The target is small ribosomal subunit protein uS3 from Pediococcus pentosaceus.

Target sequence: MGQKVNPNGFRVGVIRDWQAKWYADKDFSKFLAEDIKIREFIAKQLTDASVSTVEIERAANRVNISIHTAKPGMVIGKGGSEVEKLRNQLNQLTGKRVHINIVEIKKPDLEAKLVGENIAAQLEGRVAFRRAMKQAMQRSMRSGAKGIKTQVAGRLNGADMSRVERYSEGKVPLHTLRADVDYAWVEARTTYGQLGVKTWIYRGEILPEVKDAKKNSKEQGGK

Starting binder sequence: GDDDEDDEEVSRLFRKLSRMSPKEIFKELDKIAESGDKRKMTRAMIAIRALAKQNPSSIIKHLAKRFEKKVVRAYEESQ

Predicted complex (target, then binder):
């Protein structure tokens, strides 16, 4: 019986659980750096399009990007010219096949980032902070928010001293696990310095069990 | 009051997590989940959800879902 050479009996694909976990974490760290570059590029190109979220999904040599916007027409452009231009630019930036989906935000006043950006823009336009905050909160509550908190910190109205102003309407249960609380932090850049705008929007409770039950039933039915 | 402290902690955690690598986020979330402090876990859940929404990636979404499962389990075991 000759000697059996088994130089790769546990091929590179046969890795212990801990090594597979370590390797996957390393790869995702590289993708995270690329994701930051993609998001910065999109933020620069779509400054005025009210983009709340840029989702990035990867599969092999493909990058699927979903841009959530309150102004899909601005992102798409006439005849799709702007989104195709963006896709080509992202193809060059990443060296990968980029696919872009535009997702319309139907209730922008329930998006903490967009509400915060609206407050920030008004502060940059020298609207009194109380008016900017209360009007944004009122719109959010009318859009169906169950509660909202806003906070602005800095040299409000150009005051010599920094201060913090807060308003709250409804409930924002920060210690209830199933509460769907959307949070964002946004900067307003004024001539007197930067202001911080924080927004918490309570949308209601999360009910994941119903979704899982329907999925399991459908999978069994497929046998 | 107590609400102000929760608000500031959520904001602090959000900024902290957004500066971290995925490995650092993994360790920080595990540390919080193992603390047994339900209030701290709920604050962290809000912060990681905000991060996953504003800077989503498959790994950040995975870390958020993994942490949520641990937090839900901790709440169920305390009943």
């Amino acid at each position: 019986m000759g000697q059996k050479v088994n130089p790769n009996g546990f091929r590179v694909g046969v890795i212990r659980d801990w090594q597979a976990k370590w390797y996957a974490d390393k790869d995702f760290s590289k993708f995270l750096a690329e994701d930051i570059k993609i998001r910065e590029f999109i933020a620069k190109q779509l400054t005025d399009a009210s983009v709340s979220t840029v989702e990035i999904e990867r599969a092999a040599n493909r990058v699927n990007i979903s841009i959530h916007t309150a102004k899909p027409g601005m992102v798409i452009g006439k005849g799709g010219s702007e989104v195709e231009k963006l896709r080509n630019q992202l193809n060059q930036l990443t060296g990968k096949r980029v696919h872009i989906n535009i997702v319309e935000i139907k209730k922008p006043d329930l998006e903490a980032k967009l509400v915060g950006e609206n407050i920030a823009a008004q502060l940059e336009g020298r609207v009194a902070f109380r008016r900017a905050m209360k009007q944004a909160m009122q719109r959010s509550m009318r859009s169906g928010a169950k509660g909202i908190k806003t906070q602005v910190a800095g040299r409000l109205n150009g005051a010599d001293m920094s201060r913090v102003e807060r308003y709250s309407e409804g409930k924002v249960p920060l210690h209830t696990l199933r509460a769907d609380v959307d949070y964002a932090w946004v900067e307003a850049r004024t001539t007197y310095g930067q202001l911080g705008v924080k927004t918490w929007i309570y949308r209601g409770e999360i009910l994941p069990e119903v979704k899982d039950a329907k999925k399991n039933s459908k999978e069994q039915g497929g046998k | 009051g107590d609400d102000d402290e929760d608000d500031e902690e959520v904001s602090r955690l959000f900024r902290k997590l957004s500066r971290m690598s995925p490995k650092e986020i993994f360790k920080e979330l595990d540390k919080i989940a193992e603390s047994g402090d339900k209030r701290k876990m709920t604050r962290a859940m809000i912060a990681i959800r905000a991060l996953a929404k504003q800077n989503p990636s498959s790994i950040i979404k995975h870390l958020a879902k993994r942490f949520e499962k641990k937090v839900v389990r901790a709440y169920e075991e305390s009943q």

All structures and binding outcomes here are computed predictions, with nothing measured experimentally.

## Variant 1: position 59

With I to L at position 59, the predicted interaction keeps about the strength of the starting design, which remains the working design. Isoleucine in binder helix 4 rests against target F28. Leucine holds that contact and also reaches target W18, so either aliphatic side chain seems to suit this aromatic patch.

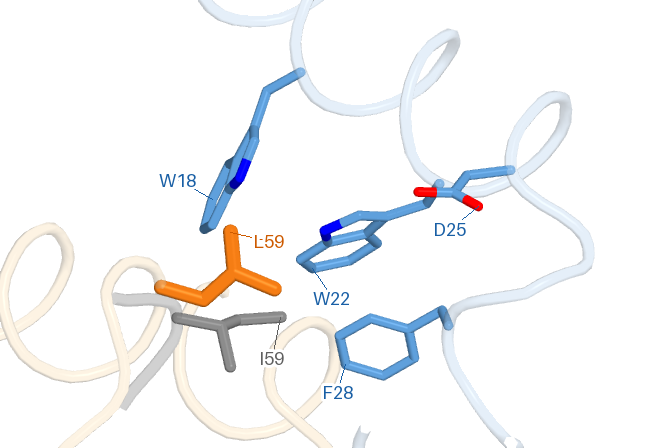
I to L at position 59, with the old side chain gray, the new one orange, and target W18, W22, D25 and F28 blue. In every panel, a dashed line is a polar contact in that particular model; some don't hold up in repeat predictions, and the text doesn't count them.

## Variant 2: position 10

Modelled binding after V to L at position 10 moves neither up nor down, and valine stays. In helix 1, valine lies against target Y183. With leucine the binder adopts another pose, in which this position meets target Y23, so the similar outcome does not show that leucine fits the original site.

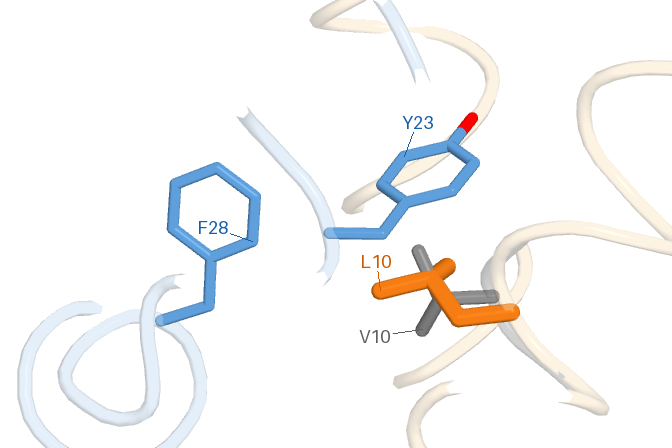
V to L at position 10 near target Y23 and F28, with the old binder overlaid on the new pose.

## Variant 3: position 72

With V to F at position 72, predicted binding gets better, and the mutation joins the working design. Valine in helix 4 only grazes target L177, whereas phenylalanine lies against both L177 and R178. The longer, nonpolar ring plausibly covers more of this target loop, at least in the present sequence.

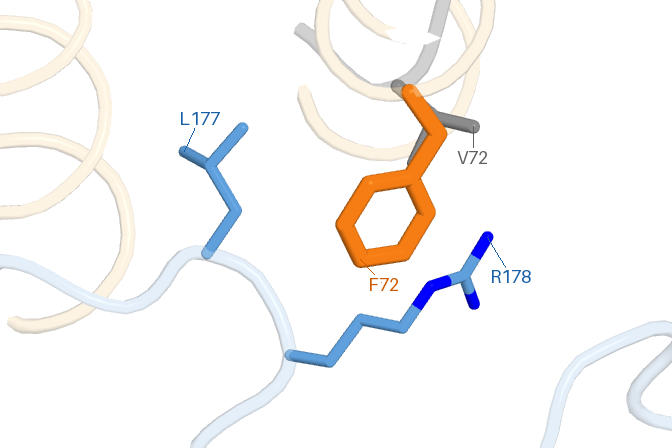
V to F at position 72 beside target L177 and R178.

## Variant 4: position 55

The variant with N to W at position 55 shows poorer predicted binding and is dropped. Asparagine, at the end of helix 3, just brushes target R39, while tryptophan contacts target F10, I15, L32 and R39. However, the binder shifts, losing its E8 salt bridge to target R166, its S11 contact with target K198 and its Q54 hydrogen bond to the target Y183 backbone. Making room for the ring appears to cost more than it returns.

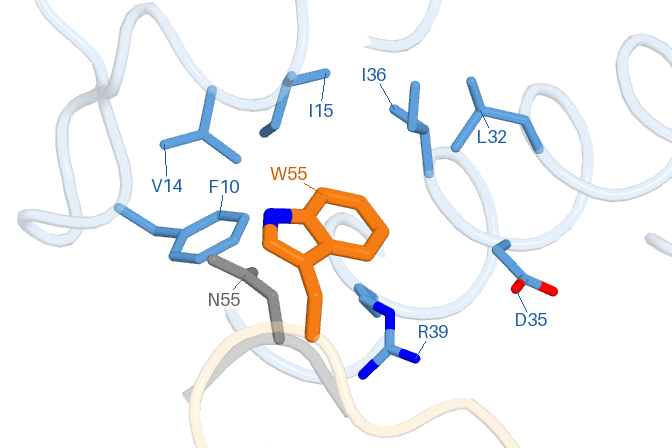
N to W at position 55 among target F10, I15, L32 and R39.

## Variant 5: positions 8 and 55

Combining E to D at position 8 with N to T at position 55 leaves the predicted interaction about as strong as the working design's, and neither is kept. Glutamate forms salt bridges with target R166 and K198 and a hydrogen bond to Q151; the shorter aspartate retains only the R166 bridge. Threonine makes fuller contact with target R39 than asparagine does. The two effects may be small or may cancel.

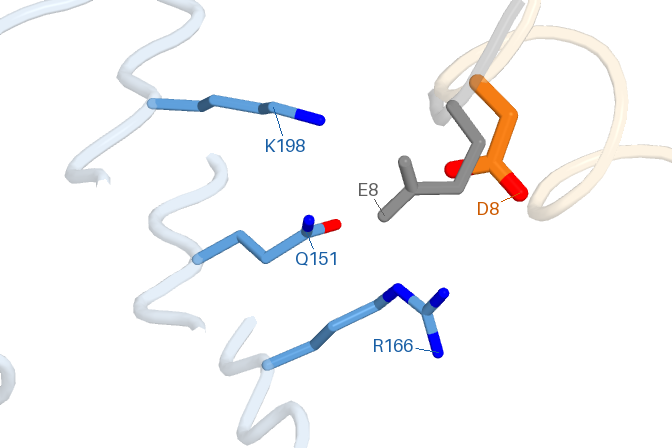
E to D at position 8 near target Q151, R166 and K198.

## Variant 6: position 10

After V to I at position 10, computed binding holds level, so valine stays. Isoleucine preserves the contact with target Y183 and extends to target L174. There seems to be room for an extra methyl group here, but no clear reward for it.

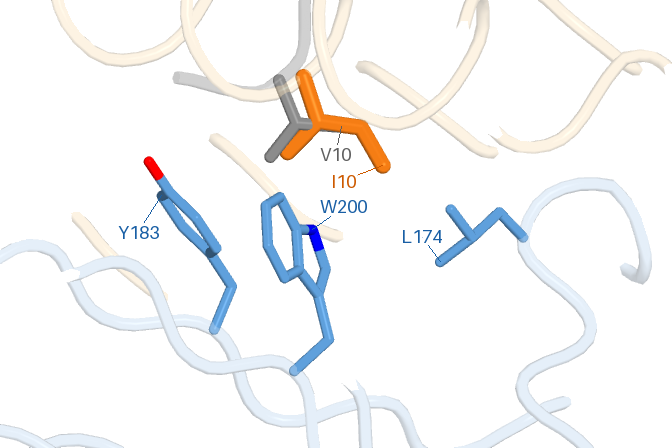
V to I at position 10 beside target L174, Y183 and W200.

## Variant 7: position 53

For K to Y at position 53, predicted binding gets far worse, and lysine is retained. This helix 3 lysine forms salt bridges with target E111 and D182, despite the nearby positive charge of target R203, and its backbone hydrogen-bonds to target T53. The tyrosine variant cannot be placed reliably, so its contacts are unknown. Removing the charge that pairs with the acidic residues is the likely cause, though the ring's bulk may contribute.

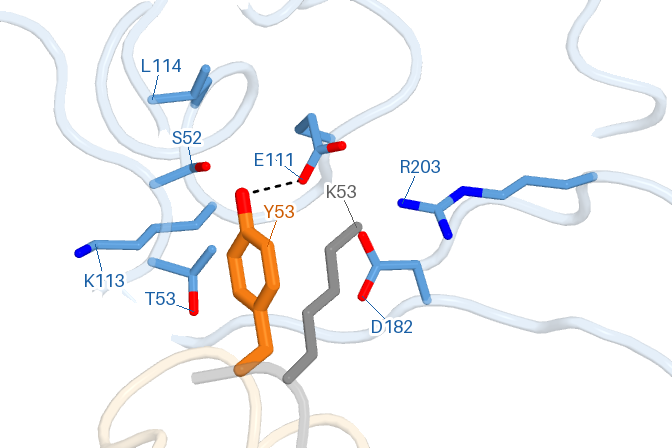
K to Y at position 53 near target T53, E111, D182 and R203.

## Variant 8: position 59

The variant with I to W at position 59 shows essentially unchanged predicted binding and is not adopted. In the working design, isoleucine touches target W22 and F28. Tryptophan adds target W18 and K21, while binder F72 loses contact with target L177. As with leucine, reaching more of this patch brings no net benefit.

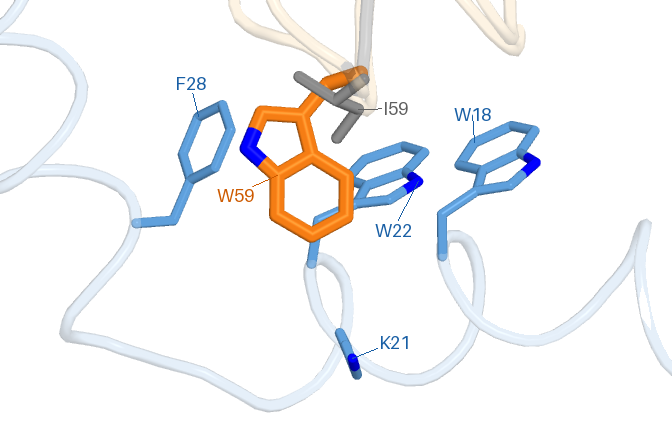
I to W at position 59 beside target W18, K21, W22 and F28.

## Variant 9: positions 7 and 42

With D to A at position 7 and T to V at position 42, the predicted interaction gains greatly in strength, and both mutations enter the working design. Alanine gives up aspartate's salt bridge to target K149, but sits against K149 and W200 and makes a backbone hydrogen bond to W200. Binder D4 now pairs with target K149 instead.

In helix 3, valine touches the same target residues as threonine: H175, T176 and L177. Replacing a hydroxyl with a methyl may better suit the nonpolar surface of L177. Since the mutations arrive together, neither can take the credit alone.

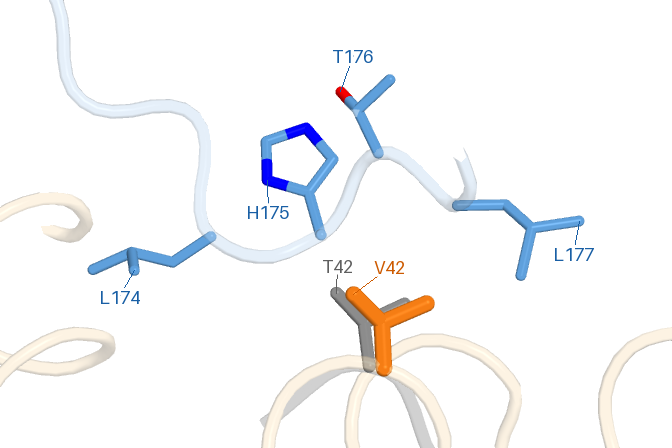
T to V at position 42 beside target L174, H175, T176 and L177, with the old binder overlaid on the new pose.

## Variant 10: position 42

Modelled binding after V to N at position 42 moves downward, so valine stays. Asparagine still touches target T176 and L177 and adds hydrogen bonds to the backbone of target L174 and T176. Yet the pose shifts, separating binder R43 and I46 from target L174, and binder F72 from target L177. Nonpolar fit along this loop seems to matter more than added hydrogen bonds.

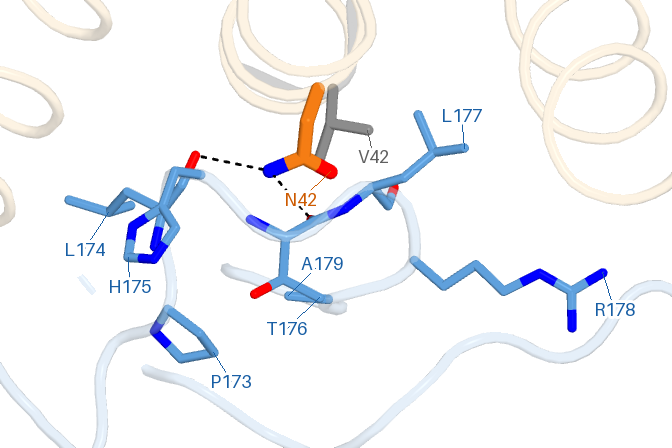
V to N at position 42 against the target stretch from P173 to A179.

## Variant 11: position 56

With P to G at position 56, predicted binding gets better, and glycine is carried forward. In the loop between binder helices 3 and 4, proline leans on target R39 and hydrogen-bonds to it through the backbone. Glycine keeps only the hydrogen bond, but the backbone of binder N55 now bonds to the same arginine. Binder P22 and K23 also gain contacts with target L32 and Y23, respectively. A more flexible loop may let the binder settle more favorably.

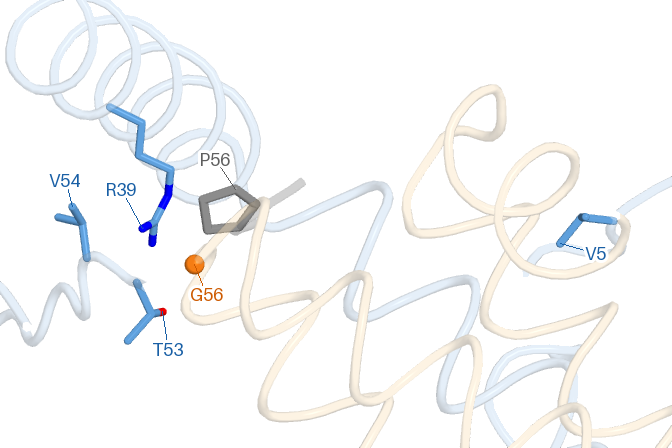
P to G at position 56 near target V5, R39, T53 and V54.

## Variant 12: position 38

The variant with K to Q at position 38 shows about the same predicted binding, and lysine remains. Neither residue makes a lasting target contact from this helix 3 position, which probably explains the indifference. Contacts elsewhere come and go without a net effect.

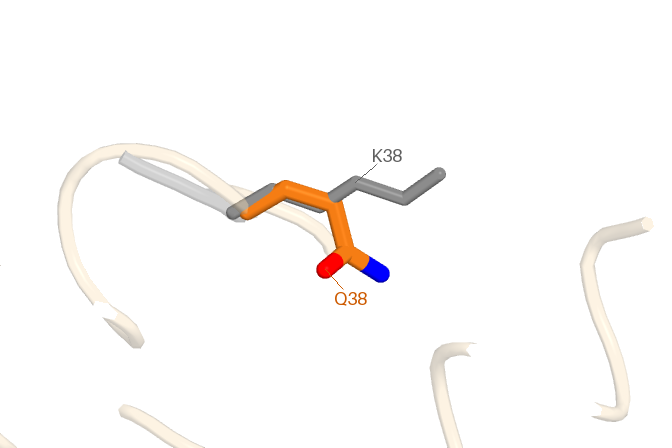
K to Q at position 38, with no target residue near enough to draw.

## Variant 13: position 46

With I to Y at position 46, the predicted interaction loses a great deal of strength, and the mutation is discarded. Isoleucine in helix 3 nestles against target L174 and V181. The tyrosine variant docks differently, with the new residue touching target W22 and L32 and hydrogen-bonding to target D35. The original hydrophobic site probably cannot accommodate a large ring with a polar tip.

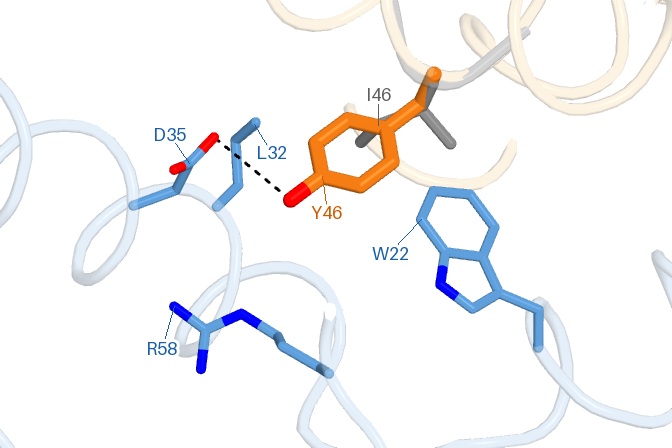
I to Y at position 46 near target W22, L32 and D35, with the old binder overlaid on the new pose.

## Variant 14: positions 8 and 35

After E to D at position 8 and S to T at position 35, computed binding moves neither up nor down, and neither mutation is kept. Position 8 trades a salt bridge with target K198 for one with target R166, suggesting that either basic partner can serve. Position 35, in helix 2, has no consistent target contact before or after.

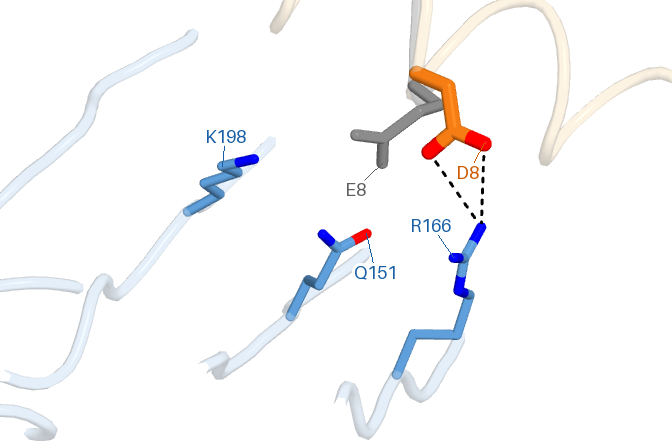
E to D at position 8 alongside target Q151, R166 and K198.

## Variant 15: position 72

For F to V at position 72, predicted binding stays about where it was, and the working design keeps phenylalanine. The ring touches target L177 and P208, while valine touches only L177. Meanwhile, binder E8 regains its links to target Q151 and R166. Phenylalanine's earlier advantage thus appears to depend on the surrounding sequence, which has since changed at positions 7, 42 and 56.

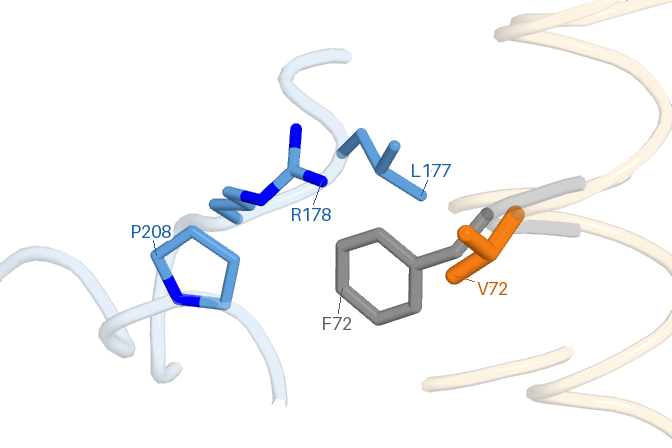
F to V at position 72 beside target L177, R178 and P208.

## Variant 16: position 58

The variant with S to W at position 58 shows far poorer predicted binding and is set aside. Serine in helix 4 only skims target D35 and I56. Tryptophan ends up in a different pose, against target R178, I206, P208, D212 and N216, with hydrogen bonding to D212. The ring may be too large for the original site, and its new contacts apparently do not compensate.

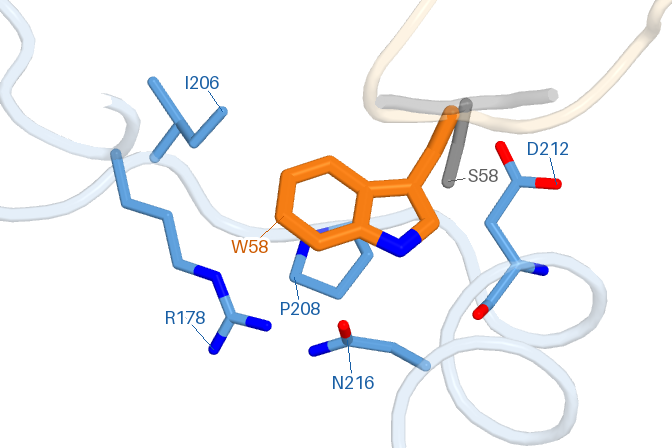
S to W at position 58 among target R178, I206, P208, D212 and N216, with the old binder overlaid on the new pose.

## Variant 17: positions 26 and 72

With F to A at position 26 and F to V at position 72, the predicted interaction weakens sharply, and neither is adopted. Binder F26, in helix 2, normally lies against target W18 and W22. Here the binder reorients, bringing A26 to target L177 and moving position 72 from target L177 and P208 to target R39. Because valine at 72 is tolerated alone, losing the F26 ring is the likelier cause, although a joint effect remains possible.

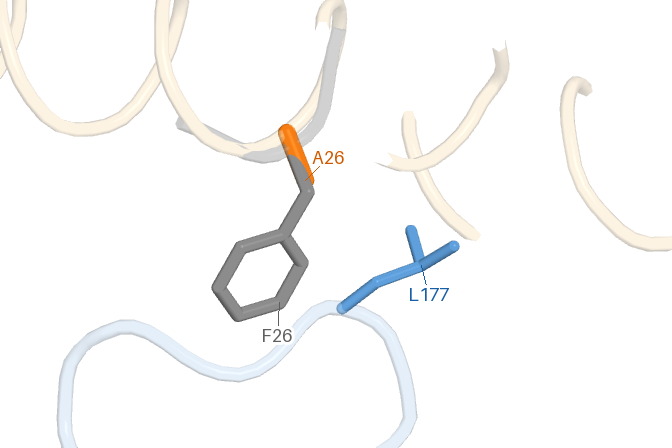
F to A at position 26 near target L177, with the old binder overlaid on the new pose.

## The final design and what the target favors

The best design is variant 11, which carries D to A at position 7, T to V at position 42, P to G at position 56 and V to F at position 72. It is predicted to bind far better than the start, and its interface is modelled with confidence.

Final binder sequence: GDDDEDAEEVSRLFRKLSRMSPKEIFKELDKIAESGDKRKMVRAMIAIRALAKQNGSSIIKHLAKRFEKKVFRAYEESQ

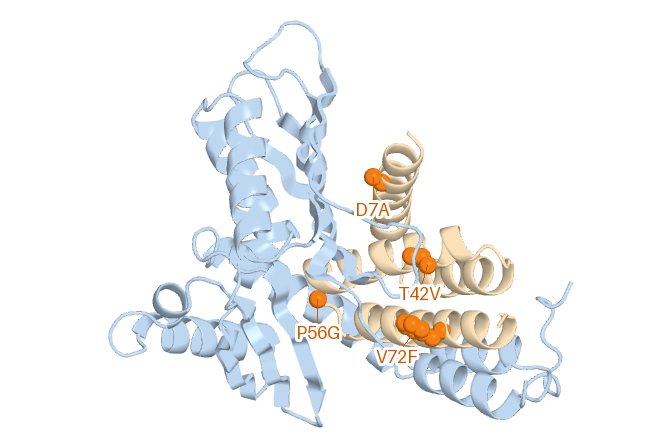
The final complex, with the target pale blue, the binder pale orange and the side chains that differ from the start as orange spheres.

The predictions favor compact nonpolar side chains against the target's L174 to V181 stretch, supplied by binder V42 and I46. Binder Y75 and F72 also cover target L177, though valine serves about equally at 72 in the final sequence. Elsewhere they favor a positive K53 facing target E111 and D182, a glycine at 56 offering its backbone to target R39, and probably an aromatic residue at 26 against target W18 and W22.

In binder helix 1, V10, S11 and F14 gather around target Y183, and a small A7 beside target W200 is favored in combination with V42. Position 8 tolerates either acid in the pairs tried, position 10 accepts isoleucine, and position 59 accepts several hydrophobic side chains without gain.

The predictions argue against large aromatics at binder positions 46, 53, 55 and 58, and against asparagine at 42. Each disturbs the pose, and any contacts it adds do not make up for the arrangement lost.